Client: The target is a bacterial DUF6922 domain-containing protein, and the starting binder is a nanobody. Residues are counted straight along each chain, not by an antibody numbering scheme.
Target sequence: MSNNNEILQQLSKHLFWDVDISEVDVEKHVRFIVERVVTRGNLNDFKLLLKTYTKKMIAQNVVKIRSLDKKTINFLSIYFDIDKKDFRCYS
Starting nanobody: EVQLVESGGGQVETGGSLRLSCQASGSITDFLLLAWFRQRPGKEREFVATIDTDDNETTYGSSVKGRFTISRDNAKSTVYLQMNSLKPEDTAVYYCYAAAFIDQSWGQGTQVTVSS

The predicted pose of the binder on its target:
């Protein structure tokens, strides 16, 4: 049991309903974990993300998400200081 | 539903100071992000300052850095913006903003007018 998998045990279980959680690697699957938390997670899940990854790493991944609602884009834009037009899904 | 009410706006001469307050109807410890925005005449709403409540990091817009300070008092559920060395270009409606992740609230705004 490694410390890099601690987040997976603390995150909301519904985020990984469709995968074998034992196959998820915190260092290799950053984009997957970030996307699930940002699109389907709650405040506590997002705080766990912040404890696990740097703000820079999270920001680099959220701009690549294919579909985000407007409220989520607005929050992420403000929190990470990202121009809304830099999001892949912005329109 | 959390309500945000700004106060402390008004008219002040160039070089003066004002302190804005934003009172929340609930605990501000429930928010991840607290911020001030402003809308200058004829312009879109723009970022002024933030506090990240997770690590207490503050961020400022380039035009206000060194002159404005954002702070909070958790016991009073209040967010502050201390504005020093005010310039006519700081004339705007100032808005308080709070977000608990995707749940976001805006205040009604308070007018700040800086005269020559």
């Amino acid at each position: 049991m490694s410390n890099n998998n601690e987040i997976l045990q603390q995150l909301s279980k519904h985020l990984f309903w469709d995968v074998d959680i034992s196959e998820v690697d915190v260092e290799k699957h950053v984009r997957f974990i970030v996307e699930r938390v940002v699109t389907r997670g709650n405040l506590n899940d997002f705080k766990l993300l912040l404890k696990t990854y740097t703000k820079k790493m999270i920001a680099q991944n959220v701009v690549k998400i294919r579909s985000l609602d407007k409220k989520t884009i607005n929050f992420l834009s403000i929190y990470f200081d990202i121009d809304k037009k830099d999001f892949r899904c912005y329109s | 539903e959390v309500q945000l009410v700004e106060s402390g706006g008004g008219q002040v001469e160039t070089g003066g100071s004002l302190r804005l307050s934003c009172q929340a109807s609930g605990s501000i410890t429930d928010f991840l992000l607290l911020a001030w925005f402003r809308q200058r005449p004829g312009k879109e709403r723009e970022f002024v300052a933030t506090i990240d409540t997770d690590d207490n990091e503050t961020t400022y817009g380039s035009s206000v850095k060194g002159r404005f300070t954002i702070s909070r008092d958790n016991a009073k559920s209040t967010v502050y913006l201390q504005m020093n060395s005010l310039k006519p270009e700081d004339t705007a409606v100032y808005y308080c903003y709070a977000a608990a992740f995707i749940d976001q609230s805006w205040g009604q705004g308070t007018q700040v007018t800086v005269s020559s």
How does the starting design sit?

Consultant: It sits on a mostly helical face of the target, with all three CDRs taking part. In CDR1, L32 and L33 lie against a greasy patch that includes target F46, F75, I78 and Y79. In CDR2, the acids D52, D55 and E57 form salt bridges with target K55, and D52 also hydrogen-bonds to Y79. In CDR3, Y97 rests on I78, A99 on F75 and I102 on T72. F101 reaches V38, N42, L43, F46 and F75, while Q104 hydrogen-bonds to N74 and the backbone of K71. Framework F37 also touches I78. Structures and binding effects alike are computed, not measured, so every effect we discuss is a prediction.

Client: The first step is F101L, in CDR3. How does it do?

Consultant: F101L is expected to be a weaker binder, so the starting design stays the current lead. F101 touches five target residues; L101 keeps only F46 and F75, losing V38, N42 and L43. The likely reason is size: leucine is smaller than phenylalanine and lacks its flat ring.

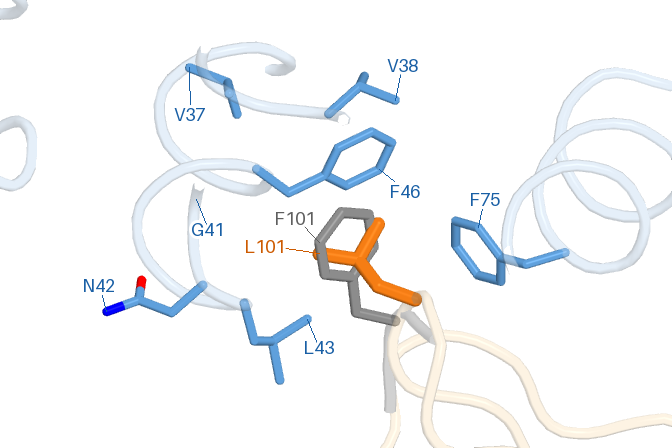
F101L in close-up, with the old side chain in gray, the new one in orange and target residues including V38, L43, F46 and F75 in blue. Only one of the repeated predictions is pictured each time, with dashes for its possible hydrogen bonds; the description keeps to bonds found in a majority of the models.

Client: Next come two CDR3 mutations together, Y97R and A99T. What happens?

Consultant: Predicted binding is greatly reduced, and neither mutation is kept. In the lead, Y97 lies on target I78 and A99 on F75. With both changed, the model no longer places the binder reliably, so there are no new contacts to read. A charged arginine beside greasy I78 is a plausible cause, but this step can't separate it from A99T.

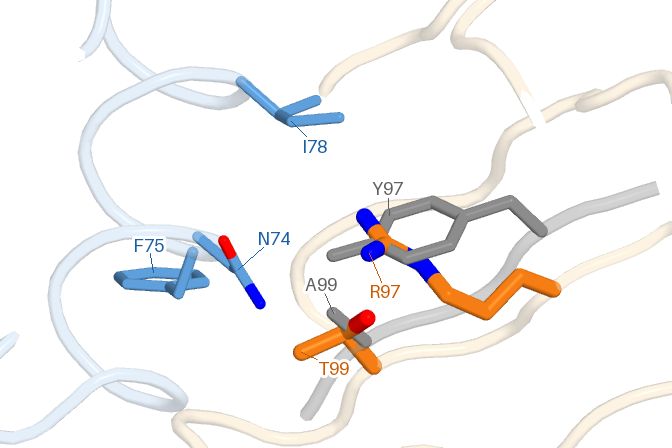
Y97R and A99T in close-up, with target N74, F75 and I78.

Client: What about T53V, in CDR2?

Consultant: Predicted binding is essentially unchanged, and the lead stands. Neither T53 nor V53 has a steady contact with the target, which probably explains the flat result. The one difference is at a distance: binder L33 no longer rests on target F75.

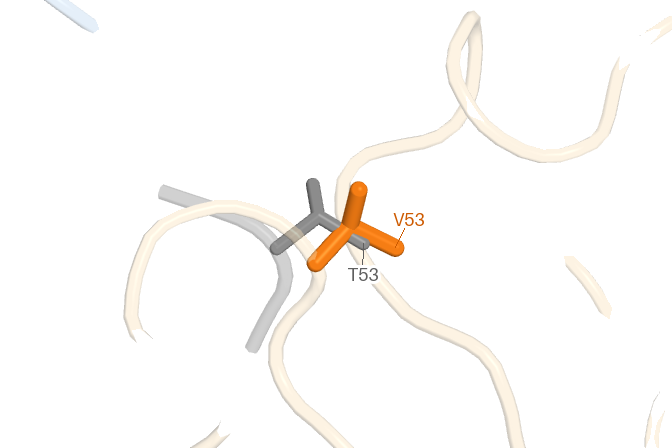
T53V in close-up, with no target residue near enough to be drawn.

Client: And Y97E, on its own?

Consultant: It ranks far worse and is dropped. Y97 normally covers target I78, but with E97 the model again finds no dependable placement. Here the loss belongs to position 97 alone. A negative charge is probably a poor replacement for an aromatic ring next to a greasy isoleucine.

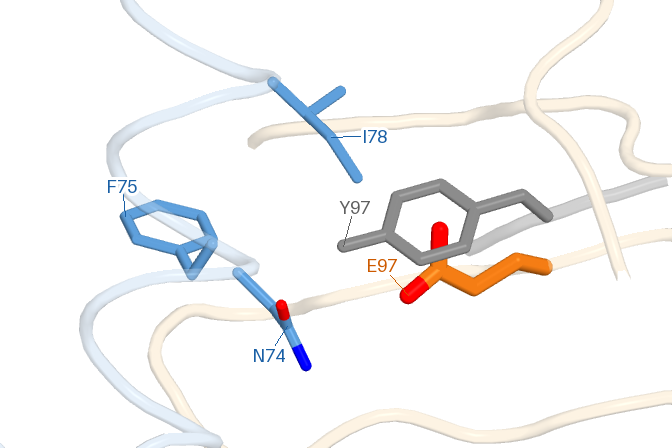
Y97E in close-up, with target N74, F75 and I78.

Client: Back to position 101, this time with F101V. Better or worse?

Consultant: Worse: a predicted loss, so F101 stays. V101 still touches target F46 and F75 but gives up V38, N42 and L43. Nearby, A100 picks up L43 while L32 lets go of it. As with leucine, the side chain is probably too small to cover what phenylalanine covers.

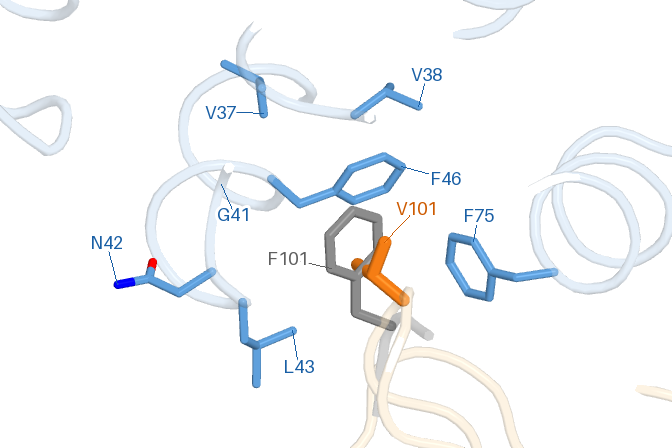
F101V in close-up, with target V38, N42, L43, F46 and F75 among the residues drawn.

Client: The next step is I102R, the neighbouring CDR3 residue. What does it do?

Consultant: I102R is expected to be a stronger binder, and it becomes the current lead. I102 only rests on target T72. R102 keeps that contact and adds side-chain hydrogen bonds to the backbone of V38 and G41. The gain probably comes from polarity, since isoleucine's side chain cannot hydrogen-bond at all.

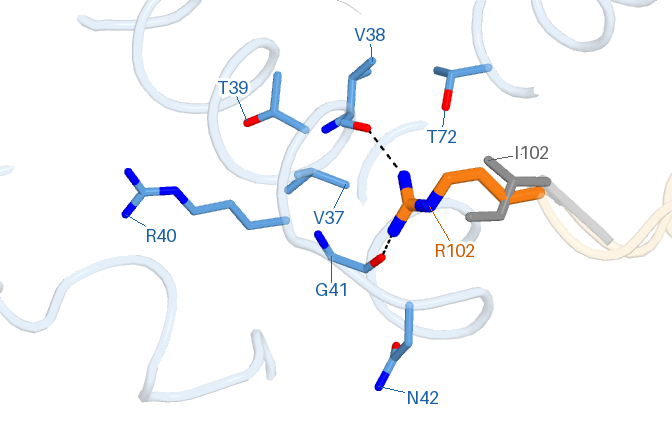
I102R in close-up, with target V38, G41 and T72 among the residues drawn.

Client: With R102 in place, how does D54E in CDR2 fare?

Consultant: It ranks about level, so D54 remains. D54 makes only slight contact with target L50 and Y79, whereas the longer E54 forms a salt bridge with K47. Opposite charges suit each other, yet this new contact brings no clear predicted benefit. It may simply add little overall.

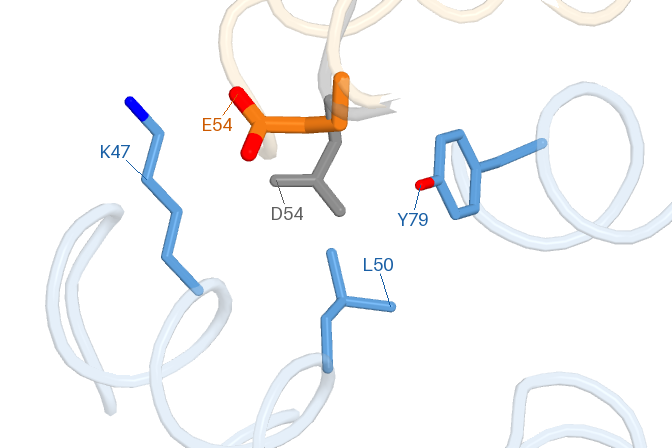
D54E in close-up, with target K47, L50 and Y79.

Client: And D52N, also on the R102 lead?

Consultant: No real change is predicted, and D52 stays. D52 has a salt bridge with target K55 and both a hydrogen bond and packing with Y79. N52 has no charge, so the salt bridge goes, but it still packs on Y79 and hydrogen-bonds to its backbone. D54 also gains a hydrogen bond to Y79, which may help offset the loss.

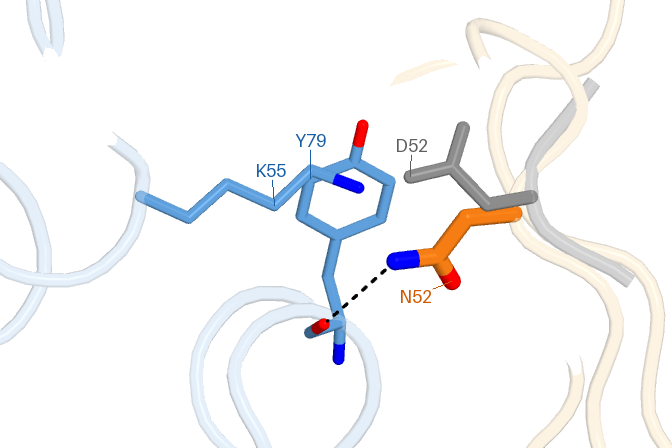
D52N in close-up, with target K55 and Y79.

Client: Now the two together, D52N with D54E. Does the pair behave like its parts?

Consultant: No: the pair ranks better, and both mutations join R102 in the current lead. N52 now only grazes target K55 and Y79, while E54 hydrogen-bonds to Y79. Elsewhere, T50 gains I78, and R102 gains R40 and the backbone of T39 but leaves T72. L32 loses L50, and Q104 loses its hydrogen bond to N74. With contacts both won and lost, they don't really explain the gain. Since each mutation alone is neutral on the same lead, the credit belongs to the combination.

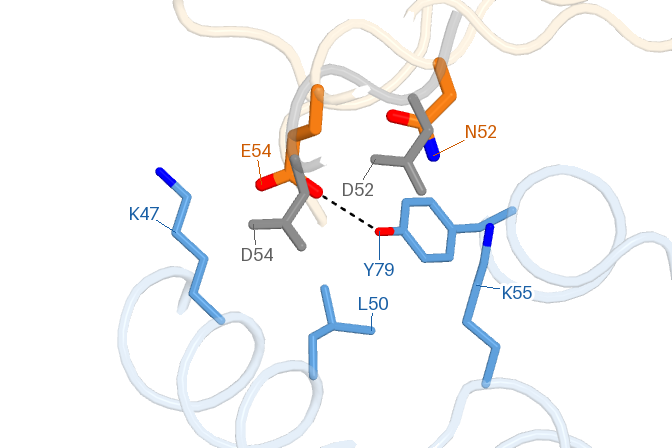
D52N and D54E in close-up, with target K47, L50, K55 and Y79.

Client: The next step joins N52Q in CDR2 with F101I in CDR3. Where does that land?

Consultant: Predicted binding is roughly unchanged, and neither is carried forward. Q52 reaches more than N52 does, hydrogen-bonding to target K55 and the backbone of Y79. I101 keeps F46 and F75 but loses V38, N42 and L43. E54 swaps its hydrogen bond with Y79 for a salt bridge with K47. Gains at 52 may be balancing losses at 101, though the step doesn't test them apart.

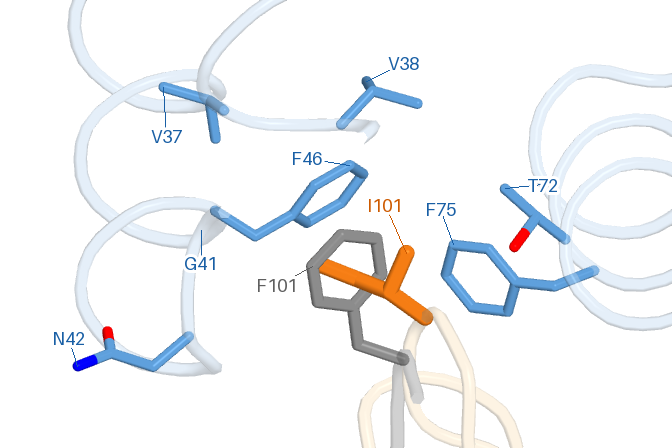
F101I from this step in close-up, with target V38, N42, F46 and F75 among the residues drawn.

Client: What about E54R, which reverses the charge in CDR2?

Consultant: It ranks about the same, so E54 is retained. R54 loses the hydrogen bond to target Y79 and lies against L50 instead. Around it, N52 packs on Y79 and E57 forms a salt bridge with K55. Those nearby contacts may compensate, which suggests that a negative charge at 54 isn't essential.

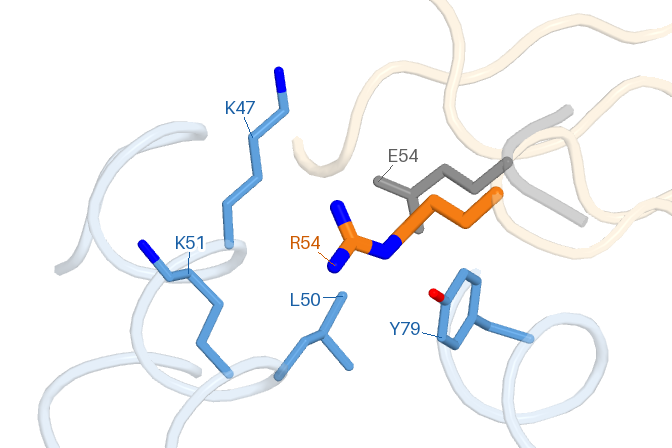
E54R in close-up, with target K47, L50, K51 and Y79.

Client: Then A99P and F101Y together, both in CDR3?

Consultant: This pair is expected to be a much weaker binder, and the lead is kept. On paper the contacts look healthy: P99 still touches target F75, and Y101 gains hydrogen bonds to the backbone of V37 and V38 while keeping most of F101's packing. E54 does lose its hydrogen bond to Y79. Proline stiffens a loop, which may be the trouble, but the contacts don't prove it and F101Y could share the blame.

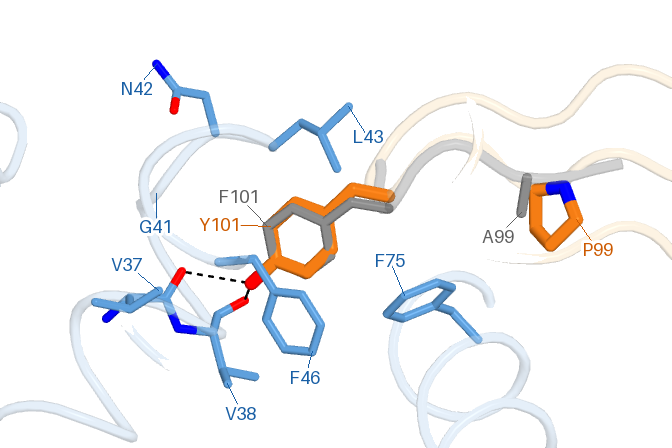
A99P and F101Y in close-up, with target V37, V38, L43, F46 and F75 among the residues drawn.

Client: In CDR1, L33V trims a side chain slightly. What is the effect?

Consultant: A predicted gain: L33V becomes part of the current lead, alongside N52, E54 and R102. V33 touches the same target residues as L33 did, namely F75, I78 and Y79. Elsewhere, E54 now packs on Y79, and Y97 trades its packing on I78 for a hydrogen bond to N74. R102 leaves R40. The smaller valine may simply fit this greasy spot with less crowding, though the contacts at 33 don't show why it ranks better.

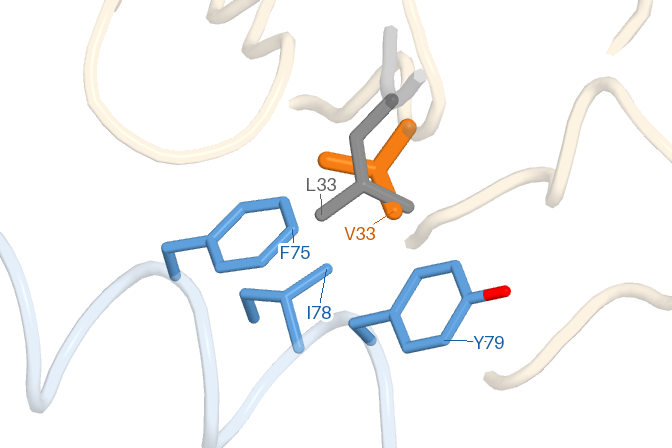
L33V in close-up, with target F75, I78 and Y79.

Client: Now T50M in CDR2 with A99M in CDR3. How do they do?

Consultant: Far worse in the predictions, so T50 and A99 stay. M50 only brushes target I78, where T50 packs properly, while M99 still sits on F75. The surroundings suffer: V33 loses F75, and framework F37 and F47 both lose I78. Methionine is bulkier than either original residue, so crowding is a reasonable guess, with no way to say which mutation matters more.

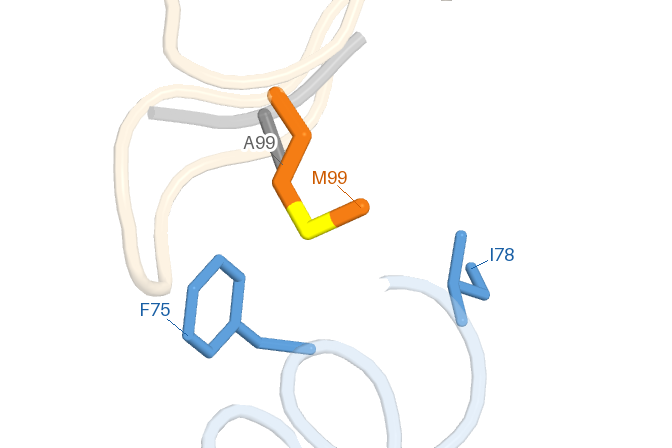
A99M from this step in close-up, with target F75 and I78.

Client: And F101I with Q104M?

Consultant: Predicted binding drops sharply, and the lead is unchanged. I101 again holds F46 and F75 but loses V38, N42 and L43. Q104 packs on target K71 and hydrogen-bonds to its backbone; M104 hardly meets it. V33 also loses Y79, and F47 and T50 lose I78. Methionine can't replace glutamine's hydrogen bond, which probably contributes, but the two mutations aren't separated here.

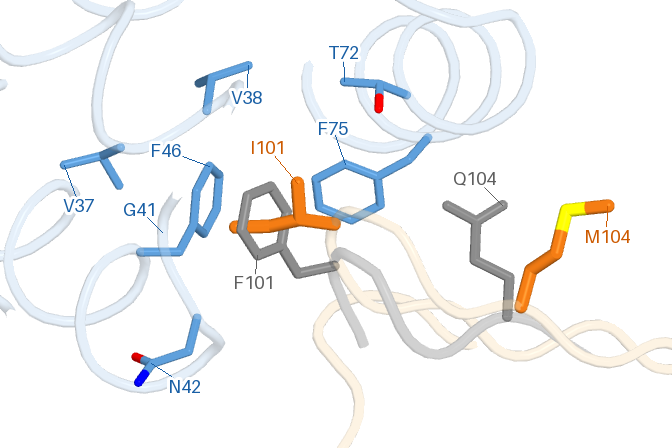
F101I and Q104M in close-up, with target V38, N42, F46, T72 and F75 among the residues drawn.

Client: R102N revisits position 102. Does it matter?

Consultant: Hardly: predicted binding is about the same, and R102 stays. R102's side chain hydrogen-bonds to the backbone of target V37, V38, T39 and G41. N102 keeps only G41 that way, though its own backbone gains a hydrogen bond to K71. V33 loses F75. A shorter polar side chain can apparently serve here too, perhaps because it can still hydrogen-bond.

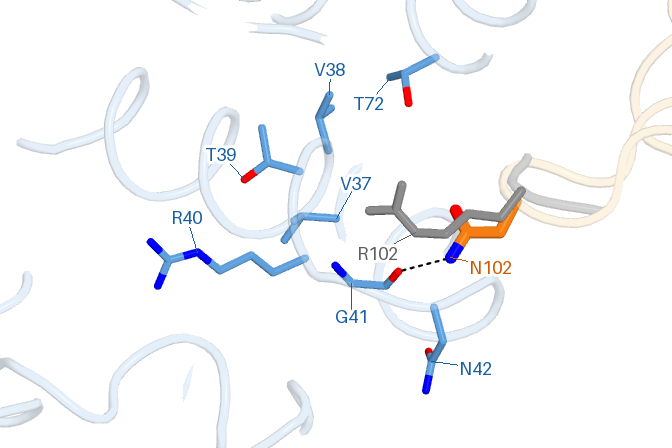
R102N in close-up, with target V37, V38, T39, G41 and T72 among the residues drawn.

Client: What of T50A in CDR2 with Y97V in CDR3?

Consultant: The pair ranks far worse, and neither is kept. A50 still packs on target I78, but V97 has no steady contact, whereas Y97 hydrogen-bonds to N74. E54 also loses its packing on Y79, and R102 its bond to the backbone of V37. Valine has neither tyrosine's ring nor its hydroxyl, a likely part of the loss, though T50A isn't ruled out.

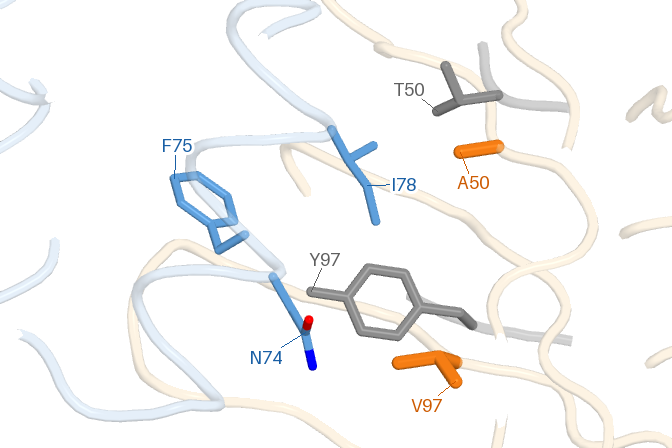
T50A and Y97V in close-up, with target N74, F75 and I78.

Client: Which design is the overall best, then?

Consultant: The lead carrying L33V, D52N, D54E and I102R. It is predicted to bind far better than the starting design, and its modelled interface is confident.
Final design: EVQLVESGGGQVETGGSLRLSCQASGSITDFLVLAWFRQRPGKEREFVATINTEDNETTYGSSVKGRFTISRDNAKSTVYLQMNSLKPEDTAVYYCYAAAFRDQSWGQGTQVTVSS

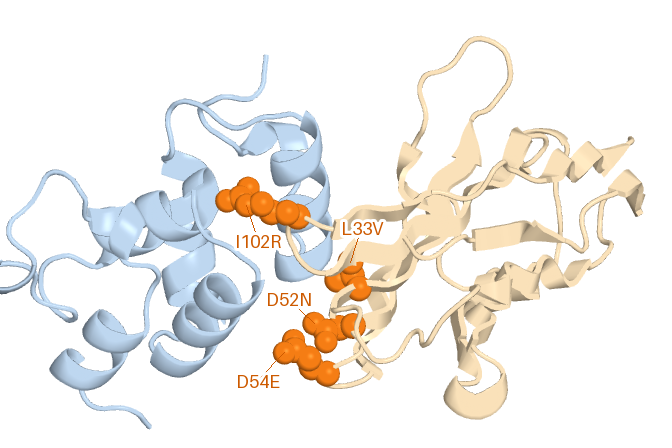
The whole final complex, with the target in pale blue, the binder in pale orange and the side chains that differ from the start as orange spheres.

Client: So what does this target want from a binder?

Consultant: The predictions favor a greasy core with polar contacts around it. At 101, they favor phenylalanine, which spans target V38, N42, L43, F46 and F75. Leucine and valine each rank worse alone; isoleucine holds level beside N52Q but falls far behind beside Q104M, so its own effect is uncertain. At 97, they favor tyrosine, near I78 and N74. Glutamate alone is strongly disfavored, and arginine and valine appear only in pairs that rank far worse.

At 33, valine ranks above leucine against F75, I78 and Y79. L32, F37 and F47 add greasy contacts in the final model, but no mutation tests them. Small residues at 50 and 99 look sensible, with doubt: every change there comes in a pair, and every such pair does far worse.

At 102, a polar side chain that can hydrogen-bond to the target's backbone around G41 is favored over isoleucine, and arginine and asparagine rank alike. Keeping glutamine at 104, by K71, seems prudent, though its only replacement is tested alongside F101I.

CDR2 is more forgiving. N52 and E54 help as a pair, not singly, and E54R is neutral, so extra salt bridges with the target's lysines are no guarantee of a gain. The things to avoid are a charge at 97, a smaller side chain at 101 without something to offset it, and judging a mutation by its number of contacts alone.